Q: The target is a winged helix-turn-helix domain-containing protein from Anaerobutyricum, and the binder is a nanobody.

Target sequence: MEDTTKIIETIHGHPYYTNKQLAETFGVSLGTVHRRKVGIEKEQKRYGKYALISCGTNLYAYIDYDKYHKDLEDPVMRKHVPDYDPMQVAEACGYGKRVRMLK

Starting nanobody: QVQLQESGGGLVQSGGSLRLSCAASRNISILATVGWYRQAPGNQRELVASIMKFGPTNYVDSVKGRFTISRDIAENTVYLQMNSLNPEDTAVYYCKGTRFRGDSMTLYWGKGTQVTVSS

Structure prediction before any mutation:
């Protein structure tokens, strides 16, 4: 399913995008998307086994990996990469509910 | 560079409706996410509704069933249809866009539009 007009899948609040949707969203080639997905798969301890599924790629995992991929490949810099938190990723991209709680 | 302009705010009676528009100066499809935020006096700005480029939409619980966010790519505009308004919805409403370019993220904010709901 490579059509950019297809409605995405949402699983437990995580949107899953196709390769074409990722390429268009990030302004990159399909080759770049492929390389990022290979990297996400290698980071299964960080992203879990459901980051890549048959209908698509977990968007929040993709955003996080795209941000940190170079640091995650460097043993020294890896120690400084924050733990993955999909709620913080969702908030940063303007999808989450919380900007700040009222008291 | 994208410029966002809100319109459609105003004074409305409790139980009434308003439709807010967020017009983009460029092709709105370059934005990964467009969202509506609101800020009442003395409070912090908070998310109301958002729409991702390929879906889905998201709403804060207090507006679910009353508000609907939608996107019109041909008009480069995102709408917030607000129904069954109550005084607690009174705020300045802001449009926010998010754009990714490789590993960078840029945020765009509109200047806001006042919504006032009277008893």
């Amino acid at each position: 399913m490579e059509d950019t007009t297809k409605i995405i899948e949402t699983i437990h609040g995580h949107p899953y995008y196709t390769n074409k949707q990722l390429a268009e969203t990030f302004g990159v080639s399909l080759g770049t998307v492929h390389r990022r997905k290979v990297g996400i798969e290698k980071e299964q301890k960080r992203y879990g086994k459901y980051a890549l599924i048959s209908c698509g790629t977990n968007l929040y995992a993709y955003i996080d990996y795209d941000k940190y991929h170079k640091d995650l490949e460097d043993p020294v810099m890896r120690k400084h990469v924050p733990d993955y938190d999909p709620m913080q990723v969702a908030e940063a991209c303007g999808y989450g509910k919380r900007v700040r709680m009222l008291k | 560079q994208v410029q966002l302009q809100e319109s459609g705010g105003g004074l409305v009676q409790s139980g009434g409706s308003l439709r807010l528009s967020c017009a983009a100066s460029r092709n709105i499809s370059i934005l990964a996410t467009v969202g509506w935020y609101r800020q009442a006096p003395g409070n912090q700005r908070e998310l109301v509704a958002s729409i991702m480029k390929f879906g889905p939409t998201n709403y804060v619980d207090s507006v679910k069933g009353r508000f609907t966010i939608s996107r019109d790519i041909a008009e480069n505009t995102v709408y917030l249809q607000m129904n069954s308004l109550n005084p607690e919805d009174t705020a300045v409403y802001y449009c926010k866009g998010t754009r990714f370019r490789g590993d960078s993220m840029t945020l765009y904010w509109g200047k806001g539009t006042q919504v006032t709901v009277s008893s």

Where do they meet?

A: The site combines target helix residues, including Gln21, Glu24, Phe26, Leu59, Ile63, Asp66, Ala92 and Cys93, with loops bearing Pro15, Tyr17 and Gly94 to Lys97. The nanobody engages it mainly through CDR2 and CDR3. Numbering is sequential along each chain.

All structures and outcomes here are computed predictions about the interface, not measurements. Each mutant is built on the reference, the best design so far, and its substitutions carry forward only if it does better.

Q: Does Met52Leu + Pro56Gly undermine what the starting nanobody does well?

A: No, it is predicted to build on it and becomes the reference. In CDR2, Leu52 keeps methionine's packing on target Pro15 and Tyr95 but loses Leu59. Gly56 gives up most of proline's packing, while binder Ser50 gains contact with Tyr95 and a hydrogen bond to its backbone. A more flexible loop may settle better against this backbone.

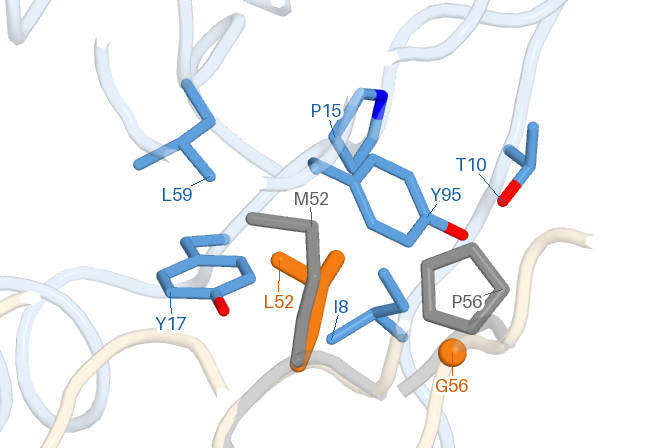
Met52Leu + Pro56Gly near target Pro15, Leu59 and Tyr95, with old side chains gray, new ones orange and target residues blue. These views use one predicted model apiece and draw its polar contacts as dashes; only those that persist from model to model count as bonds in the text.

Q: What does Thr33Val + Thr98Val do to affinity?

A: It raises predicted affinity, giving a new reference. Both threonines hydrogen-bond to the target's Cys93 backbone, which valine's side chain cannot do. Instead, Val33 in CDR1 packs against target Gly94 and Tyr95, and Val98 in CDR3 grazes Cys93. Binder Phe54 gains a backbone hydrogen bond to target Tyr17. The threonine bonds appear dispensable, perhaps because this patch suits nonpolar neighbors.

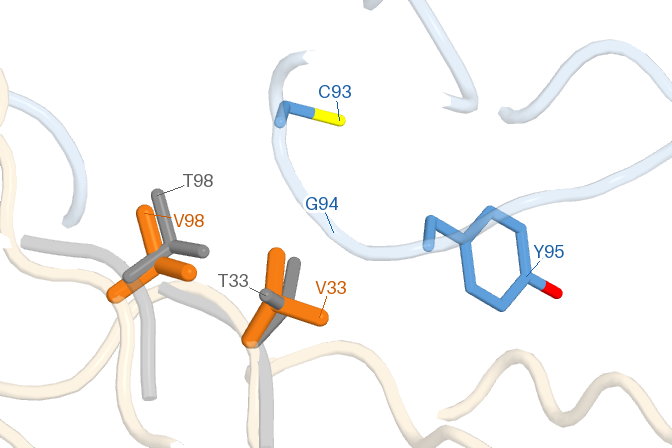
Thr33Val + Thr98Val beside target Cys93, Gly94 and Tyr95.

Q: Is Phe54Tyr + Asp103Glu beneficial, detrimental or neutral?

A: Strongly detrimental in the predictions. Tyr54 in CDR2 adds a hydrogen bond to target Glu24, and Glu103 in CDR3 trades target Asp66 for salt bridges with Arg36 and Lys70. However, binder Ser50 and Thr57 lose their hydrogen bonds to target Tyr95, and Val33 its packing there. The new polar contacts seem poor compensation.

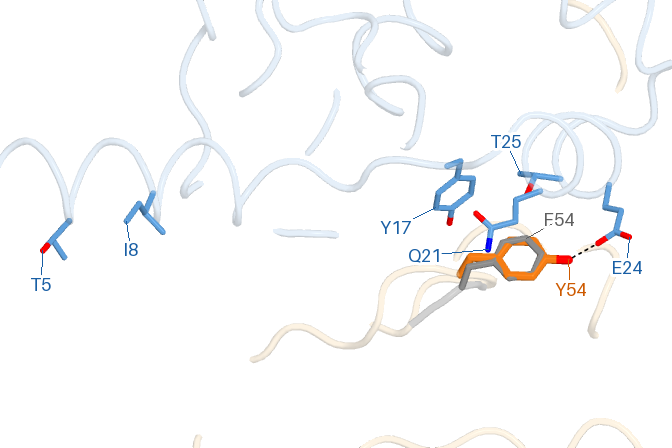
Phe54Tyr near target Tyr17, Gln21 and Glu24.

Q: Should Phe54Val + Gly102Tyr be avoided?

A: Yes, predicted binding drops sharply, and no reliable pose emerges. Binder Phe54 normally lies against target Tyr17, Gln21 and Glu24, a surface valine may be too small to cover. Gly102 in CDR3 forms a backbone-to-backbone hydrogen bond with target Phe26, where tyrosine could crowd the approach. Either might be responsible.

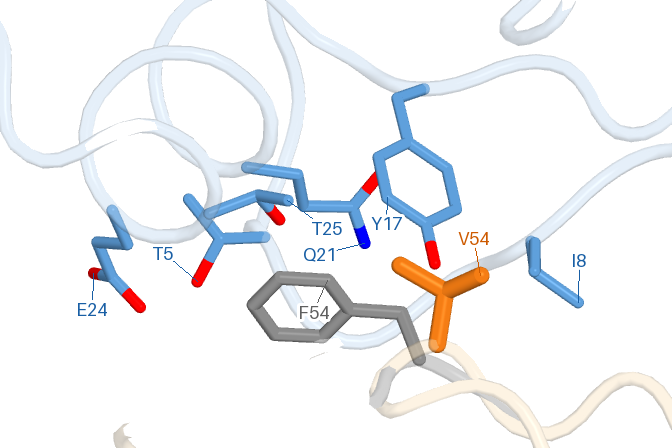
Phe54Val laid onto the reference pose, near target Tyr17, Gln21 and Glu24.

Q: Does Phe100Ile + Gly102Pro undermine the reference?

A: Yes, severely, according to a prediction that leaves the binding position uncertain. Isoleucine replaces the CDR3 ring that rests on target Phe26 and Ile63. Proline restricts the loop and has no backbone NH to donate, so it may disrupt the binder's Gly102 bond to Phe26.

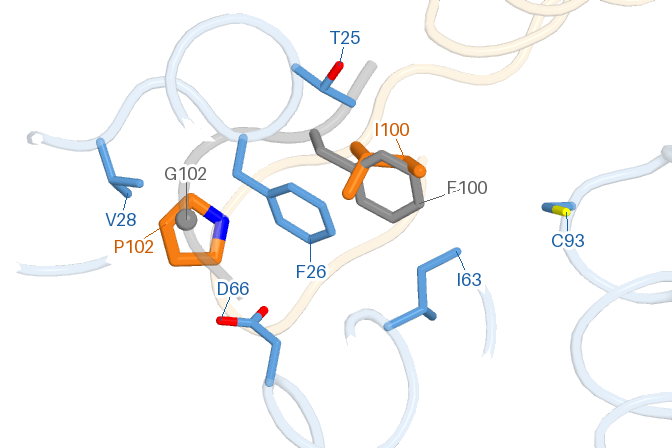
Phe100Ile + Gly102Pro near target Phe26, Ile63 and Asp66.

Q: How does Leu52Met + Gly56Pro affect affinity?

A: It greatly reduces predicted affinity. Both restored starting residues pack on target Pro15 and Tyr95, but binder Ser50 moves its hydrogen bond from Tyr95 to Gly94, and Val33 loses Tyr95. This supports leucine and glycine as a pair, without separating their contributions.

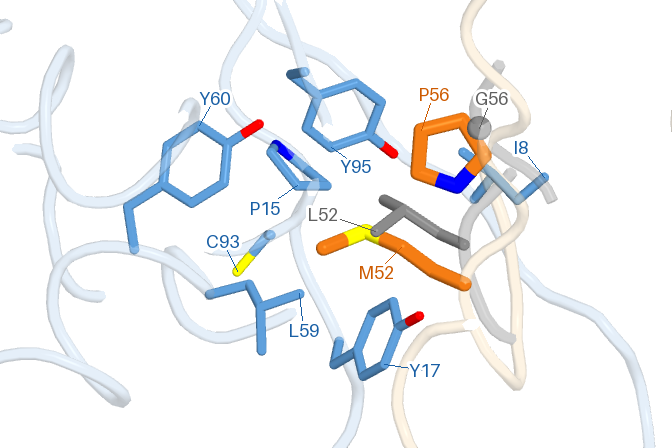
Leu52Met + Gly56Pro near target Pro15, Tyr60 and Tyr95.

Q: Which label fits Ala32Tyr + Lys53Arg + Asp103His: beneficial, detrimental or neutral?

A: Detrimental, by a wide predicted margin, with no dependable pose. In the reference, binder Ala32 brushes target Thr25, Lys53 lies against Glu24, and Asp103 bonds through its backbone to Asp66. All three replacements are larger, so crowding is plausible, though the contacts cannot identify a cause.

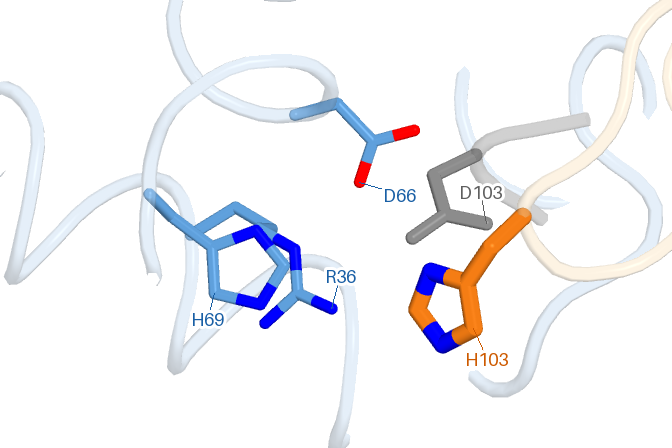
Asp103His laid onto the reference pose, near target Arg36, Asp66 and His69.

Q: Is Leu52Phe + Asn58Asp one to avoid?

A: Yes, modelled binding falls steeply and the placement becomes unreliable. Binder Leu52 nestles against target Pro15, Leu59 and Tyr95, where a flat ring may fit differently. Asn58 in CDR2 hydrogen-bonds to the target backbone at Tyr95 and Gly96. Aspartate lacks its amide donor and could put a negative charge beside carbonyl oxygens.

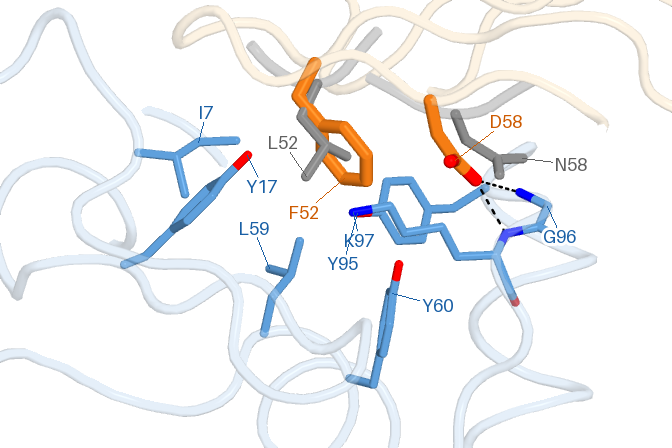
Leu52Phe + Asn58Asp near target Leu59, Tyr95, Gly96 and Lys97.

Q: Does Leu52Met + Gly56Pro + Asn58Ala weaken the reference's hold?

A: Yes, it is predicted to weaken it greatly. Met52 retains leucine's partners, and Pro56 makes only glancing contacts. Ala58 still packs on target Tyr95 but cannot form asparagine's hydrogen bonds, and binder Asp103 loses its bond to target Asp66. Since the methionine and proline pair already fares badly, alanine's own cost is unclear.

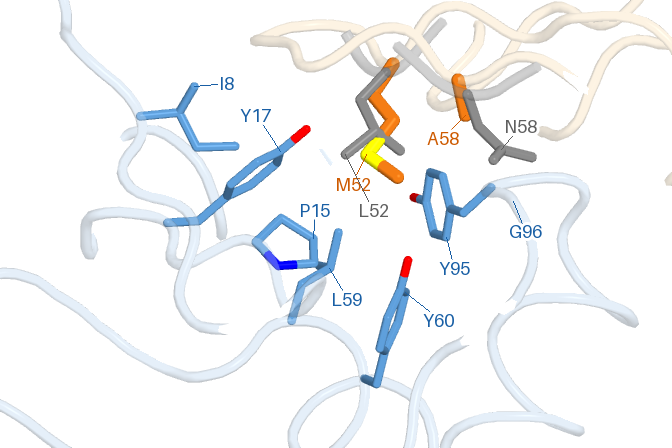
Leu52Met + Asn58Ala near target Pro15, Leu59, Tyr95 and Gly96.

Q: What happens to affinity with Ser50Gly + Val98Trp + Arg101Ala?

A: Predicted affinity plunges, leaving no trustworthy pose. Gly50 removes the hydroxyl available for bonding to the target's Tyr95 backbone. Trp98 puts a large ring where valine just reaches target Cys93, and Ala101 removes a CDR3 charge with only faint contact to target Phe26. Lost bonding or crowding could explain the result.

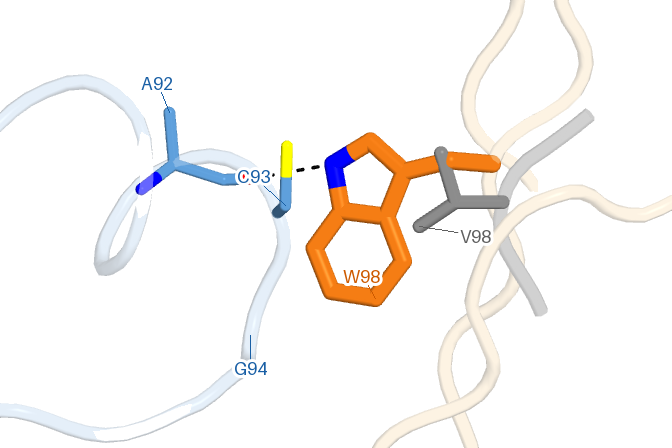
Val98Trp beside target Ala92, Cys93 and Gly94.

Q: Would you call Leu52Tyr + Phe100Met beneficial, detrimental or neutral?

A: Heavily detrimental, as computed, and no clear binding arrangement appears. Tyr52 brings a ring and hydroxyl to leucine's largely nonpolar niche by target Pro15, Leu59 and Tyr95. Met100 stays hydrophobic but lacks a flat face for target Phe26. Shape may matter at either position.

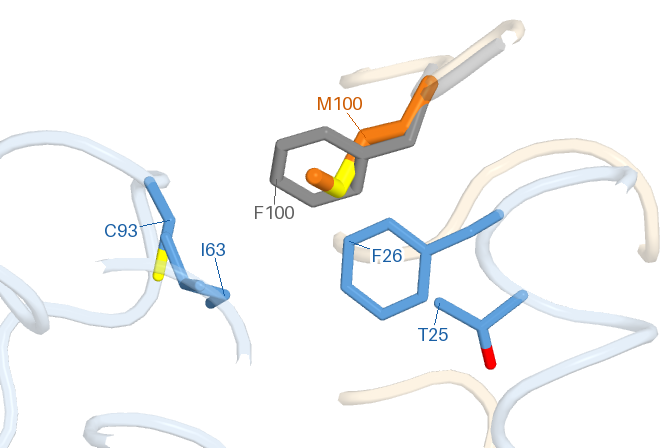
Phe100Met laid onto the reference pose, near target Phe26, Ile63 and Cys93.

Q: Should a designer avoid Phe54Ala + Phe100Tyr?

A: Yes, expected binding is far weaker, with the pose unresolved. Ala54 removes the ring covering target Tyr17, Gln21 and Glu24. Tyr100 keeps its ring but adds a hydroxyl near target Phe26 and Ile63, where burying it could be costly. Their effects cannot be separated.

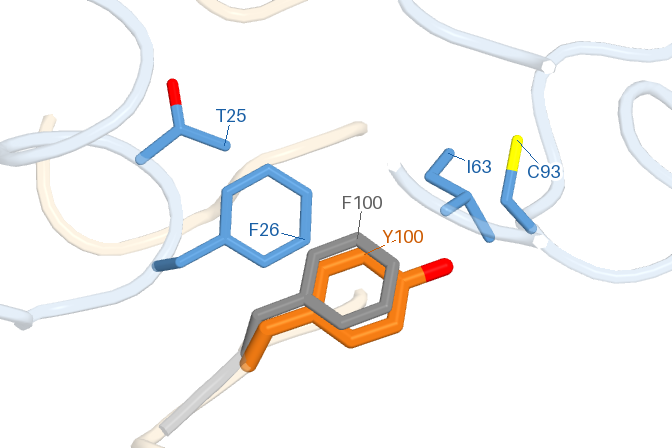
Phe100Tyr laid onto the reference pose, near target Phe26, Ile63 and Cys93.

Q: Does Arg101Asn + Gly102Phe undercut the reference?

A: Yes, badly, in the predictions. Asn101 remains peripheral, like the arginine. Phe102 loses glycine's backbone bond to target Phe26 and merely skims Phe26, Val28, Arg36 and Asp66. Binder Asp103 gains a salt bridge to target Arg36, but Phe54 loses its bond to Tyr17. As with tyrosine and proline, anything larger than glycine may hinder a close backbone approach.

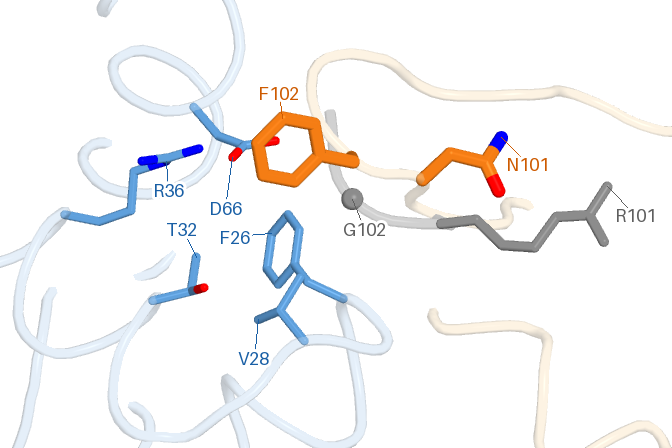
Arg101Asn + Gly102Phe near target Phe26, Val28, Arg36 and Asp66.

Q: What is the effect of Leu52Trp + Met105Trp on affinity?

A: It lowers predicted affinity, and the nanobody shifts. Trp52 leaves target Pro15 and Tyr95 to pack on Thr25, Phe26, Leu59, Ile63 and Cys93. Trp105 in CDR3 reaches target Gly96 to Arg98, whereas methionine grazes Ala92 and Cys93. Both rings find partners, apparently at the expense of binder Val33 and Ser50, which lose target Tyr95.

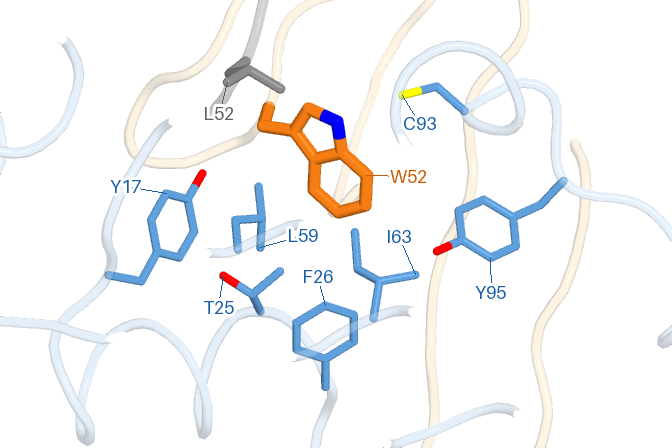
Leu52Trp among target Phe26, Leu59, Ile63 and Cys93.

Q: Is Val33Ile + Phe100Leu best labelled beneficial, detrimental or neutral?

A: Detrimental, going by the predictions. Leu100 keeps target Phe26 and Ile63 and adds Thr25, while Ile33 packs on Cys93 instead of Gly94 and Tyr95. Binder Ser50 switches its bond from target Tyr95 to Gly94, and Phe54 loses its bond to Tyr17. Even conservative changes seem able to disturb the alignment.

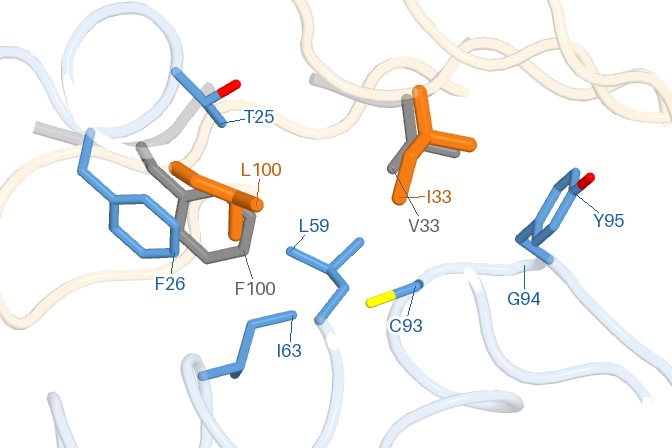
Val33Ile + Phe100Leu near target Phe26, Ile63, Cys93 and Tyr95.

Q: Is Leu52Glu + Phe54Ile worth avoiding?

A: Yes, computed binding drops a long way, without a credible pose. Glu52 brings a charge to the nonpolar patch at target Pro15 and Leu59, probably at a high cost in shed water. Ile54, like valine and alanine, lacks a ring to spread across target Tyr17, Gln21 and Glu24.

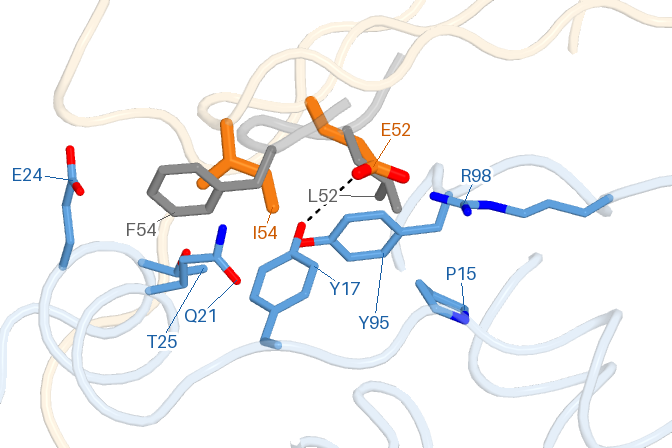
Leu52Glu + Phe54Ile near target Pro15, Tyr17, Glu24 and Tyr95.

Q: Does Ala32Leu + Val33Arg + Phe100Leu undermine the existing fit?

A: Yes, the predicted loss is large and the docking uncertain. Leu32 adds bulk by target Thr25, and Arg33 puts a long, charged chain where valine meets target Gly94 and Tyr95. Leu100 retains its packing on target Phe26 and Ile63 when paired with Ile33, so the CDR1 changes may account for the further decline.

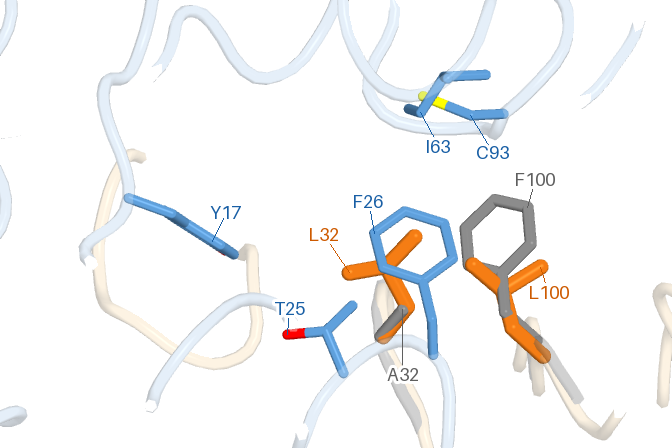
Ala32Leu + Phe100Leu laid onto the reference pose, near target Thr25, Phe26 and Ile63.

Q: What does Asp103Ser + Met105Gln + Leu107Asp do to affinity?

A: It raises predicted affinity, and this mutant becomes the reference. Ser103 preserves the backbone bond and packing with target Asp66 while removing a negative charge, which may ease repulsion. Gln105 turns methionine's faint contact into a hydrogen bond to the target's Ala92 backbone. CDR3 position 107 has no lasting target contact before or after, so its role is unexplained. Binder Phe100 exchanges target Ile63 for Cys93. The gain belongs to the three together.

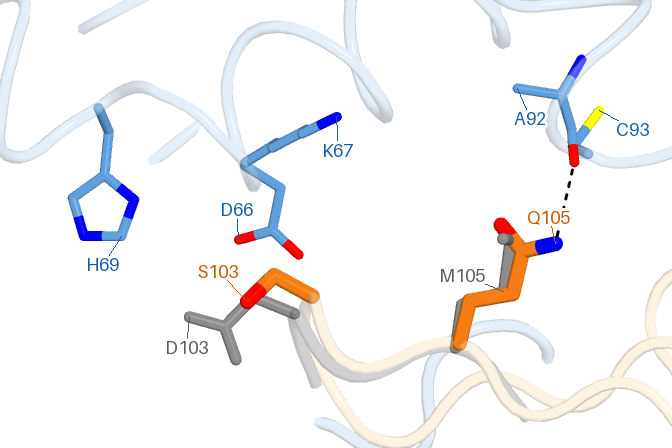
Asp103Ser + Met105Gln near target Asp66, Ala92 and Cys93.

Q: Which design is best overall?

A: That last one, which has a confidently modelled interface and is predicted to bind far better than the start. It carries Thr33Val + Met52Leu + Pro56Gly + Thr98Val + Asp103Ser + Met105Gln + Leu107Asp.

Final nanobody: QVQLQESGGGLVQSGGSLRLSCAASRNISILAVVGWYRQAPGNQRELVASILKFGGTNYVDSVKGRFTISRDIAENTVYLQMNSLNPEDTAVYYCKGVRFRGSSQTDYWGKGTQVTVSS

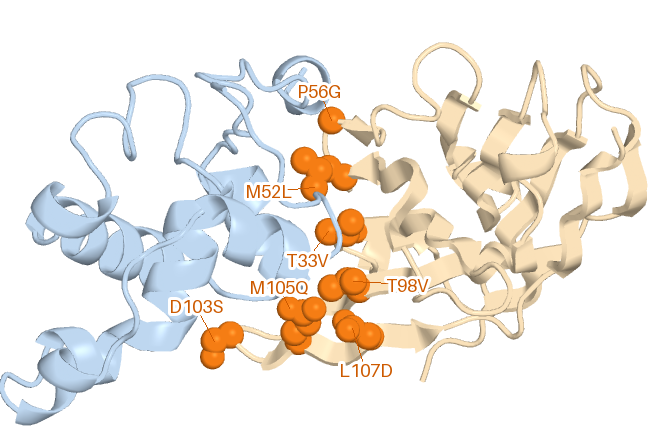
The final complex, with the target pale blue, the binder pale orange and side chains that differ from the start as orange spheres.

Q: What does this target want from a binder?

A: The predictions favor a close fit around target Tyr95. Binder Ser50 and Asn58 offer small polar groups to its backbone, Thr57 adds a backbone bond, and compact, nonpolar Val33 and Leu52 pack against it. Gly56 accompanies Leu52 well. Nearby, framework Leu47 packs on target Gly96 and Lys97, and Glu46 forms a salt bridge with Lys97.

They also favor phenylalanine at binder 54, against target Tyr17, Gln21 and Glu24, and at 100, against Phe26 and Cys93. CDR3 does best with glycine at 102 for the backbone bond to target Phe26, and neutral polar residues at 103 and 105, facing Asp66 and Ala92.

They disfavor replacing either phenylalanine or Gly102, enlarging binder 32 or 33, putting rings or charge at 52, and restoring Met52 with Pro56. These preferences come from combined substitutions, so each is an inference. Extra packing and salt bridges are not predicted to pay when the hold on target Tyr95 or the backbone bond to Phe26 is lost.